The binder covers a patch of a bacterial DUF971 domain-containing protein formed by the N-terminal tail and the strand after it, a turn between later strands, and the start of a helix near the C-terminus. The binder is an antibody Fv, numbered sequentially along each chain. Every structure and binding effect described here is inferred by computation, and none has been measured.

Target sequence: MKTPIKIERIEGAGVKIKWNSGEENLLGFETLRTHCPCATCREKRGDSSHSKPITGGTSLLKVIEHTKDEELKLNQIRLIGNYAIGLDWADGHSTGIYTFQYLNELTERA

Starting antibody: VH: DVQLQESGPGLVKPSQSLSLTCTVTGYSITRDSALNWIRQFPGNKLEWMGYINSAEYTLYNPSLKSRISITRDTSKNQFFLQLNSVTTEDTATYYCAINEGYISYWGQGTLVTVSA VL: DIVLTQSPTIMSVSPGEKVTLTCSASSSESNTAMYWYQQKPGSSPKVWIYSTSNLMSGVPARFSGSGSGTSYSLTISSMEAEDAASYFCLQTTLQLETFGGGTKLELK

This is the structural model for those sequences.
């Protein structure tokens, strides 16, 4: 069984997770932000990748509301029950609920 | 309209196993949430027993050690509690609950009495 | 082991009185959160306050929560008959949820 026993913010790097298995993983701020699981962020990813397919090219279309530094600066990690965390970003985004299962899936993608 | 309903025997003899079913309607248990069992003893003390998540990872209260097992059946939209080697100290009202974010859906509870 | 102590076990108050329910944790740890549950007779518990001070949707504004470290409280600014219930604090960690013993709040 893989559940976290310690979660901490590592300045300039990301969120470090020590699992009850003894493993430690670091999830970078960009990974966490671009894979935010909230409904708004999932909709934006779906809308960007599926509703407007861009053949043969890299899309640079972004909705930039704040600086990239603000979007990737993590102010706080909140515990939600004993099954998830919330992340509070410097641009005010705080609606993502990262379950421990989702965090584990993100580490496996890396 | 999310509803949870606990079912199972209301009377269990000491040393036997307690088995309960939580039947869920209006919510898919395949969603990424925590599917919990909680019990309330005579005298009203509450104890979180454990959960199972969408990947079938389980987390249990250490006080229950290896006596507890939580499983699910997604085809029936149900999840289950098994508590082994019960004693009269396991007499309680048992609740199933689903946590999604800060929202918590609870069943009505079912009394299980452990008595010879 | 974390122990949550709620005092008093029973509290009787008159309509309109200010109510303060307390919850003391035996220790303070990182990666924790505090919740309050309300339970009326014959019903299951409901999350009432999450993360120390945030009211769940539908909770009357007369309720508030506060605290830090090992000391937490739930306050009702003016007692109403519908507030009579049992109240439980809950501390969560990464691995565990621990309930306090509860305070039964009665209307005098």
């Amino acid at each position: 069984m893989k559940t976290p026993i310690k979660i901490e913010r590592i300045e300039g790097a990301g969120v470090k997770i020590k699992w009850n298995s003894g493993e430690e993983n670091l999830l970078g701020f960009e990974t966490l932000r671009t894979h935010c699981p909230c409904a708004t962020c999932r909709e934006k990813r779906g809308d960007s990748s599926h509703s407007k397919p861009i053949t043969g090219g890299t899309s640079l279309l972004k909705v930039i509301e704040h600086t990239k530094d603000e979007e990737l600066k993590l102010n706080q990690i909140r515990l939600i029950g004993n099954y998830a965390i919330g992340l509070d970003w410097a641009d005010g985004h705080s609606t993502g609920i990262y379950t421990f299962q989702y965090l584990n899936e993100l580490t496996e993608r890396a | 309209d999310v509803q949870l309903q606990e079912s199972g025997p209301g009377l269990v003899k000491p040393s036997q196993s307690l088995s309960l079913t939580c039947t869920v309607t209006g919510y898919s248990i395949t969603r990424d949430s925590a599917l919990n069992w909680i019990r309330q003893f005579p005298g009203n003390k509450l104890e979180w027993m454990g959960y199972i998540n969408s990947a079938e990872y389980t987390l249990y209260n250490p006080s229950l050690k290896s006596r507890i097992s939580i499983t699910r059946d997604t085809s029936k939209n149900q999840f289950f509690l098994q508590l082994n080697s019960v004693t009269t100290e396991d007499t309680a009202t048992y609740y199933c609950a689903i946590n999604e974010g800060y929202i918590s859906y609870w069943g009505q509870g079912t009394l299980v009495t452990v008595s010879a | 082991d974390i122990v949550l102590t709620q005092s008093p076990t029973i509290m009787s108050v008159s309509p309109g009185e200010k109510v303060t329910l307390t919850c003391s944790a035996s220790s303070s740890e990182s990666n924790t959160a505090m919740y309050w549950y309300q339970q009326k007779p014959g019903s299951s518990p409901k999350v009432w306050i999450y993360s120390t001070s945030n009211l769940m949707s539908g909770v009357p504004a007369r309720f508030s929560g506060s605290g830090s470290g090992t000391s937490y409280s739930l306050t009702i600014s003016s007692m109403e008959a519908e507030d009579a219930a049992s109240y439980f604090c809950l501390q969560t960690t990464l691995q565990l949820e621990t309930f306090g013993g509860g305070t039964k709040l009665e209307l005098k």

In the starting model, the light chain lies along target residues T3 to I7 and reaches L79, G81 and N82. The heavy chain meets target M1, R78, I80, N82, Y83, T99 and Q101. Each trial is compared with the parent sequence, meaning the best design up to that point.

Trial 1 makes heavy-chain G101F in CDR-H3, where the glycine's backbone hydrogen-bonds to target Y83. Predicted binding is far weaker, and no reliable bound arrangement emerges. Glycine allows close approach and unusual backbone angles, and a phenylalanine may deny the loop either.

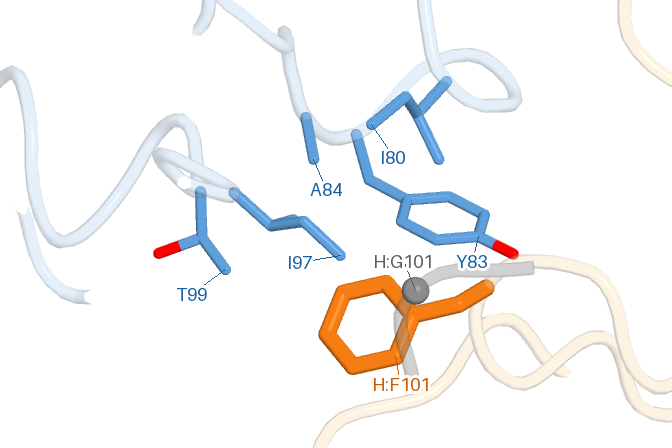
Heavy-chain G101F is shown near target I80, Y83 and I97, with the old side chain gray, the new one orange and target residues blue. Throughout, dashed lines are the polar contacts of just the one model drawn; the discussion ignores those that don't recur across predictions.

Trial 2 tests heavy-chain Y102D, replacing a tyrosine that hydrogen-bonds to target R78 and rests against I80. The variant ranks better and becomes the parent sequence. The aspartate has no lasting target contact, and heavy-chain D32 and N99 lose their hold on target T99 and Y83, respectively. A negative charge near R78 could be favorable, but the contacts do not explain the gain.

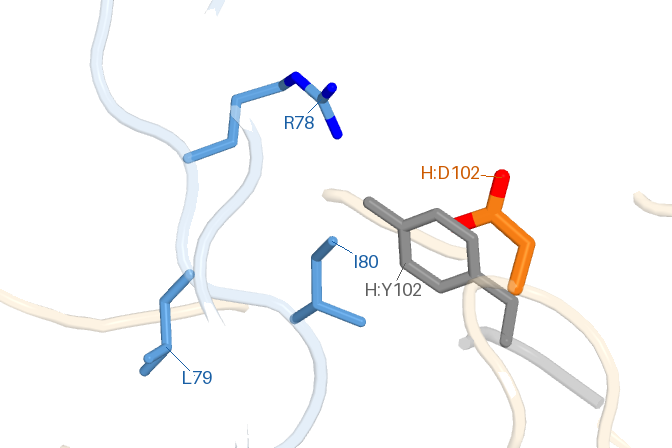
Heavy-chain Y102D is shown with target R78, L79 and I80.

Trial 3 pairs heavy-chain E100M with light-chain L96N. The original residues only graze target Y83 and N82, respectively. The pair underperforms in silico and is dropped. The replacements remain just as peripheral, and heavy-chain N99 regains contact with Y83, so the interface offers no clear cause.

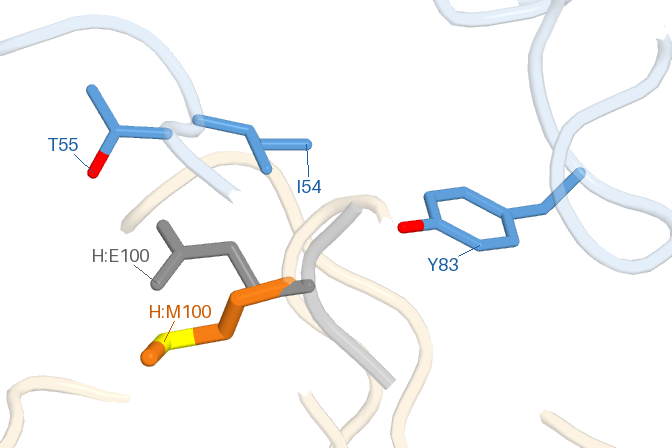
Heavy-chain E100M is shown with target I54, T55 and Y83.

Trial 4 combines heavy-chain G101L, at the backbone hydrogen bond to target Y83, with light-chain L96F, at the faint contact with target N82. This design ranks far worse and cannot be placed on the target with confidence. The mutations are not separated, but the echo of trial 1 suggests that heavy-chain position 101 has little room for a bulky side chain.

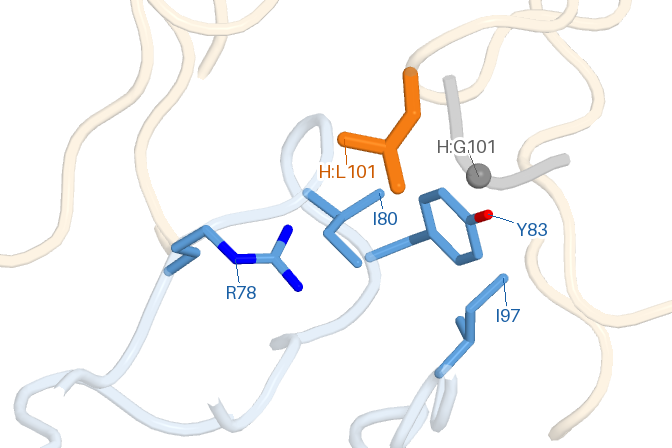
Heavy-chain G101L, laid onto the earlier design's pose, is shown with target R78, I80, Y83 and I97.

Trial 5 introduces heavy-chain T58W and light-chain L94H. The threonine has no consistent partner, while the leucine nestles among target P4, I5, K6, I7 and F100. Together they are predicted to diminish binding. The tryptophan reaches target M1, and the histidine keeps most of the leucine's neighbors but loses I5. A polar ring may suit this largely hydrophobic site poorly, though either mutation could be responsible.

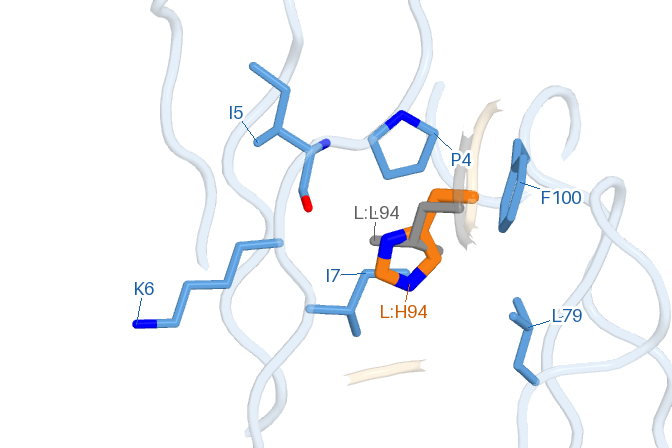
Light-chain L94H is shown with target P4, I5, K6, I7 and F100.

Trial 6 makes light-chain Q95F in CDR-L3. The glutamine hydrogen-bonds to target T3 and the backbone of P4. The mutation is predicted to be harmful. Phenylalanine leans on target I5 but cannot form those bonds, and neighboring light-chain L94 loses target I7. Restored heavy-chain contacts with target T99 and Y83 apparently do not compensate.

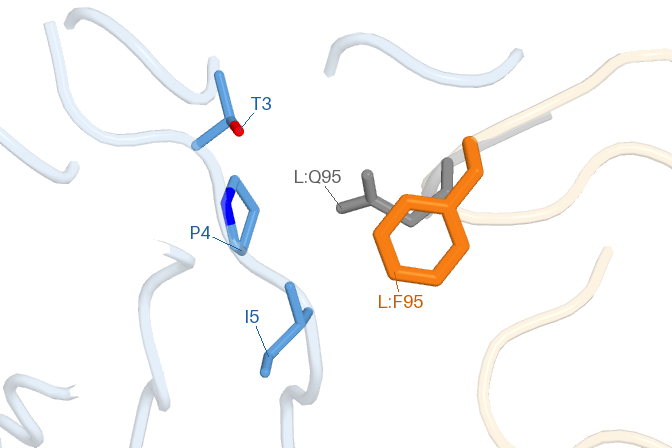
Light-chain Q95F is shown with target T3, P4 and I5.

Trial 7 replaces the same glutamine, the partner of target T3 and P4, through light-chain Q95Y. It ranks worse than the parent sequence. Despite its hydroxyl, tyrosine recovers none of the hydrogen bonding and merely brushes target N82. Both aromatic variants suggest that the target's tail prefers a flexible polar partner.

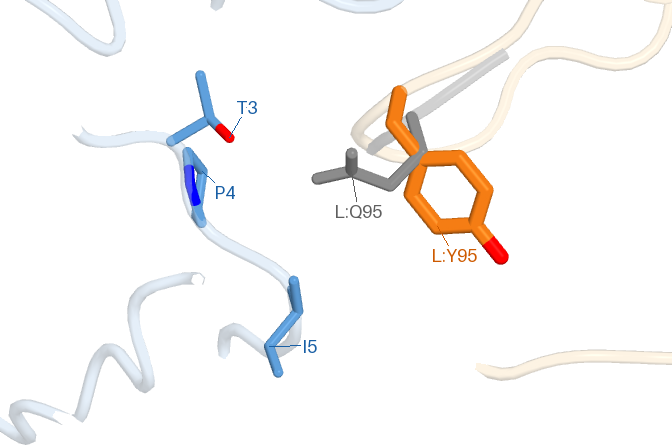
Light-chain Q95Y is shown with target T3, P4 and I5.

Trial 8 joins heavy-chain Y57H to light-chain E97Q. The tyrosine lies against target M1 and Q101, and the glutamate against target N82. Predicted binding is stronger, and both mutations enter the parent sequence. The histidine keeps M1 and hydrogen-bonds to Q101, the glutamine adds a hydrogen bond to N82, and heavy-chain D32 re-engages target T99. Better pairing with the target's amide side chains is a plausible reason, but the credit cannot be divided.

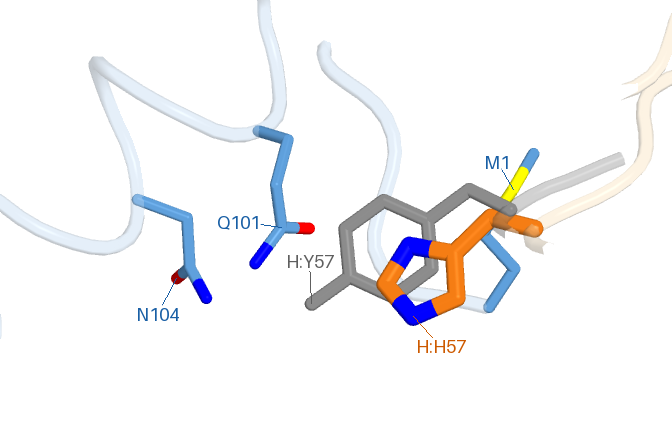
Heavy-chain Y57H is shown with target M1, Q101 and N104.

Trial 9 tests light-chain T92G. The threonine sits against target G81 and hydrogen-bonds to its backbone. The variant underperforms in silico by a wide margin. Glycine makes only glancing contact with target L79 and G81, so the likely cost is the loss of both the hydroxyl and the snug fit against the turn.

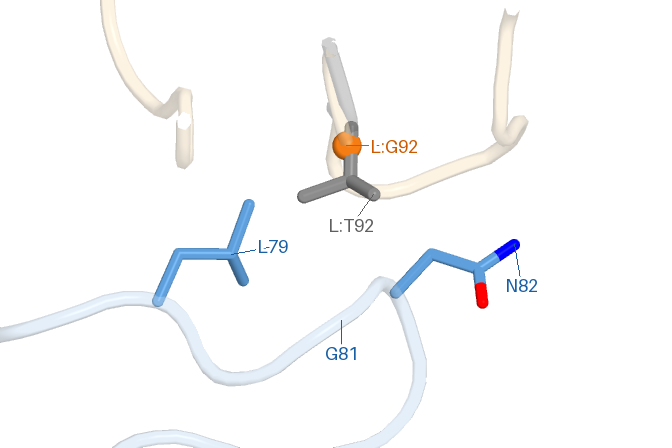
Light-chain T92G is shown with target L79, G81 and N82.

Trial 10 makes heavy-chain A55W in CDR-H2, where alanine touches target Q101. This is predicted to diminish binding. Tryptophan finds no partner beyond Q101, and although heavy-chain H57 now also leans on that residue, heavy-chain D32 loses its hydrogen bond to target T99. The large ring may disturb its neighbors while adding little.

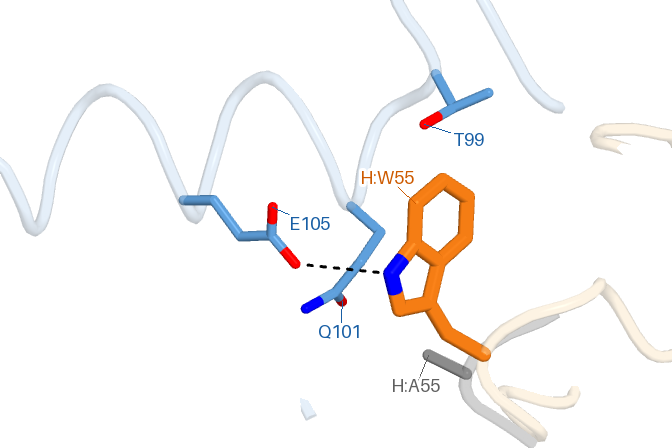
Heavy-chain A55W is shown with target T99, Q101 and E105.

Trial 11 combines heavy-chain Y51V with light-chain T92S. The tyrosine hydrogen-bonds to the backbone of target N82 and lies against N82 and Y83, while the threonine holds target G81. The design ranks far worse. The antibody shifts on the target, leaving the valine touching only N82 and the serine against L79, with their predecessors' hydrogen bonds gone. Shrinking both supports probably unseats the turn, despite new contacts elsewhere.

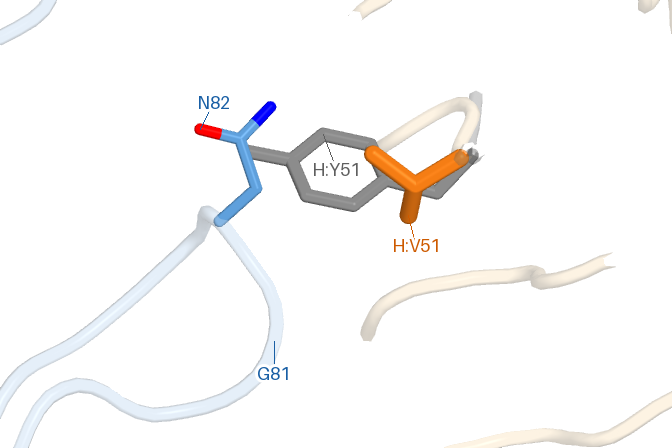
Heavy-chain Y51V is shown with target G81 and N82, with the old binder laid onto the new pose.

Trial 12 changes that tyrosine beside target N82 and Y83 on its own, with heavy-chain Y51M. Predicted binding is weaker. Methionine keeps contact with Y83 but has no hydroxyl for the N82 backbone, and hydrogen bonds to target T3 and T99 also disappear. A new salt bridge from heavy-chain D102 to target R78 seems insufficient to offset these losses.

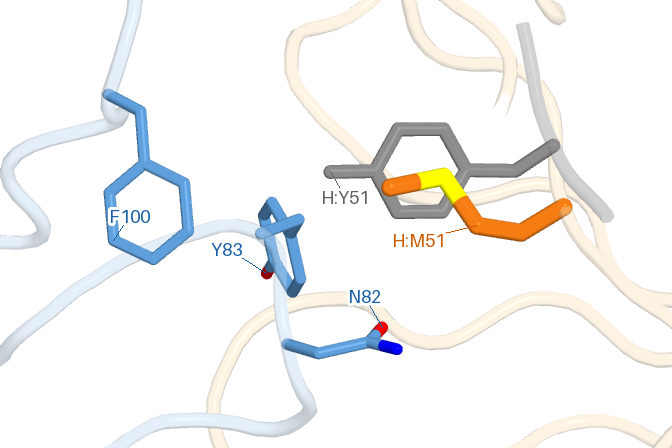
Heavy-chain Y51M is shown with target N82, Y83 and F100.

Trial 13 makes heavy-chain A34P in CDR-H1, where alanine rests on target Y83. It outperforms the parent sequence in silico and is carried forward. Proline keeps the contact, and heavy-chain N99 returns to Y83 as well. The proline ring may fit the aromatic side chain more closely or stiffen the loop. The N99 contact is unlikely to be the whole explanation, since it also appears in poorer variants.

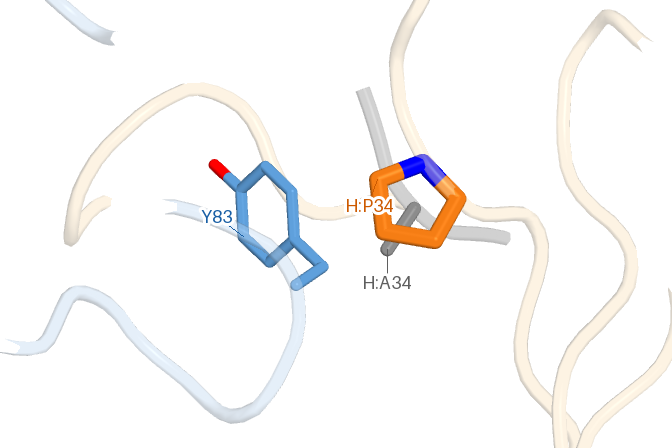
Heavy-chain A34P is shown with target Y83.

Trial 14 pairs heavy-chain D32W with light-chain L94S. The aspartate touches and hydrogen-bonds to target T99, and the leucine occupies the site formed by target P4 to I7 and F100. The pair is predicted to be very harmful, and the model settles on no dependable complex. Serine probably leaves the hydrophobic site underfilled, and tryptophan may crowd T99, but their separate effects are unknown.

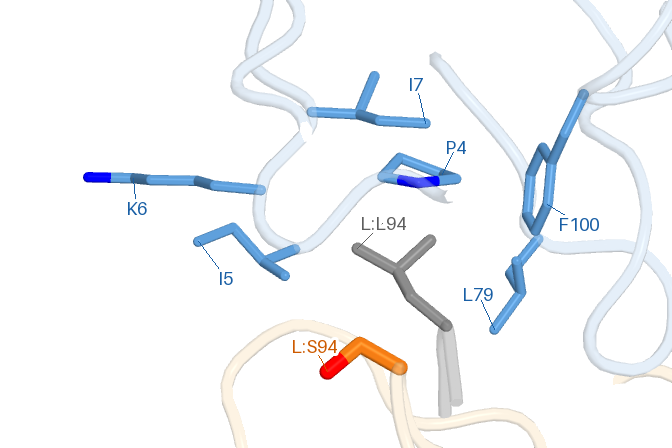
Light-chain L94S, laid onto the earlier design's pose, is shown with target P4, I5, K6, I7 and F100.

Trial 15 tests heavy-chain Y51N, again replacing the tyrosine that spans target N82 and Y83. The variant ranks worse. Asparagine hydrogen-bonds to N82, but the backbone bond and the packing are lost, and new hydrogen bonds elsewhere do not rescue it. With methionine offering only packing and asparagine only polarity, tyrosine appears valuable for supplying both.

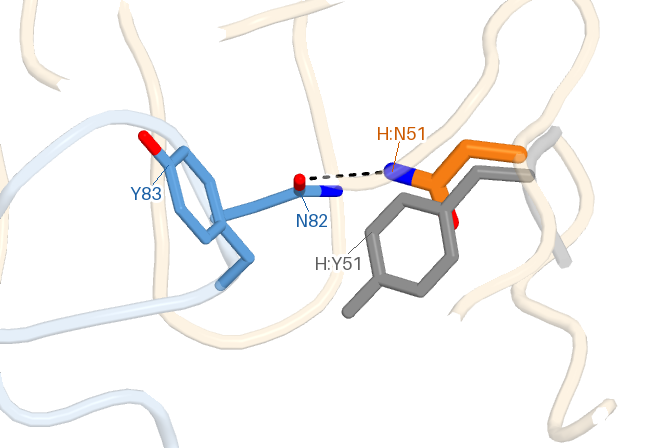
Heavy-chain Y51N is shown with target N82 and Y83.

Trial 16 makes light-chain T92L, at the threonine bonded to the backbone of target G81. Predicted binding is much weaker. Leucine still touches G81 but cannot form the hydrogen bond, and light-chain A33 and Y35 lose their packing on target L79 and G81, respectively. Alongside the glycine result, this suggests that the site needs both a hydroxyl and a closely matched size.

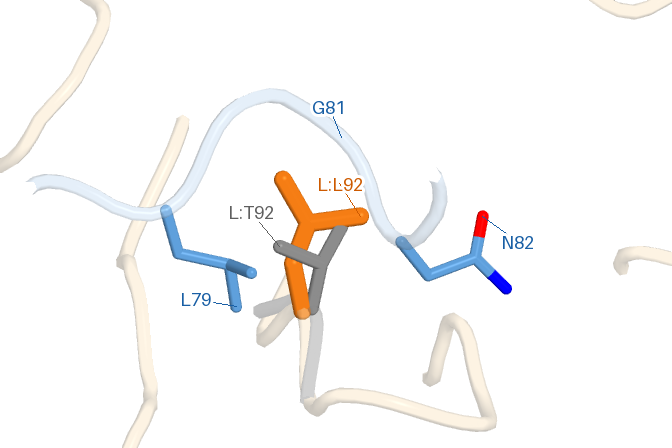
Light-chain T92L is shown with target L79, G81 and N82.

Trial 17 tests heavy-chain N53D, at a residue that only skims target Q101. The mutation is predicted to be harmless, ranking about level with the parent sequence, which is retained. Aspartate stays at the fringe of target M1 and Q101, where the added charge seems to matter little.

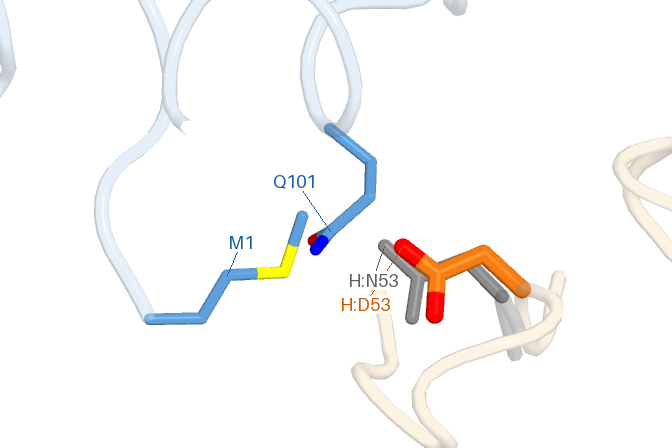
Heavy-chain N53D is shown with target M1 and Q101.

The best design is the one from trial 13, carrying heavy-chain A34P, Y57H and Y102D with light-chain E97Q. It ranks far better than the starting antibody, and its interface is modelled with confidence. In this model, heavy-chain H57 still touches target M1, although its hydrogen bond to Q101 does not persist.

Final antibody: VH: DVQLQESGPGLVKPSQSLSLTCTVTGYSITRDSPLNWIRQFPGNKLEWMGYINSAEHTLYNPSLKSRISITRDTSKNQFFLQLNSVTTEDTATYYCAINEGDISYWGQGTLVTVSA VL: DIVLTQSPTIMSVSPGEKVTLTCSASSSESNTAMYWYQQKPGSSPKVWIYSTSNLMSGVPARFSGSGSGTSYSLTISSMEAEDAASYFCLQTTLQLQTFGGGTKLELK

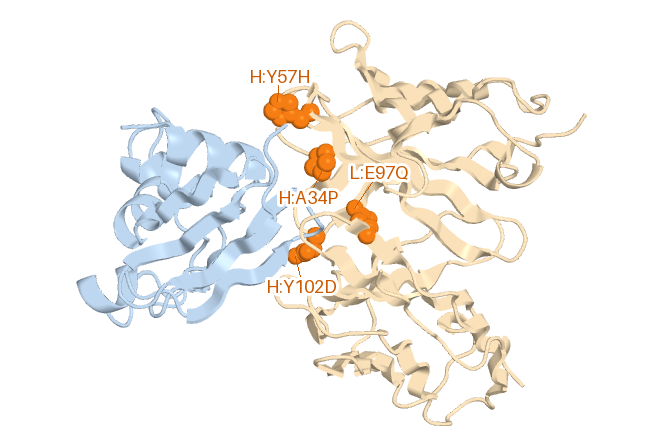
The final complex is shown with the target pale blue, the binder pale orange and the side chains that differ from the start as orange spheres.

The predictions favor a binder that grips the target's G81–N82–Y83 turn through its exposed backbone. Light-chain T92 and Y35 offer hydroxyls to G81, and heavy-chain Y51 supplies both a hydroxyl for N82 and a ring for packing. Beside target Y83, the models prefer a compact proline at heavy-chain 34 and glycine at heavy-chain 101. Along the target's N-terminal segment, they favor a flexible polar glutamine at light-chain 95 and, on the evidence of paired mutations, a hydrophobic leucine at light-chain 94.

Heavy-chain H57 and light-chain Q97 are favored as a pair, and aspartate is preferred to tyrosine at heavy-chain 102 for reasons that remain unclear. The predictions argue against bulk at heavy-chain 55 and 101, aromatic rings at light-chain 95, and any replacement at heavy-chain 51 or light-chain 92 that gives up the hydrogen bonds to the target's backbone.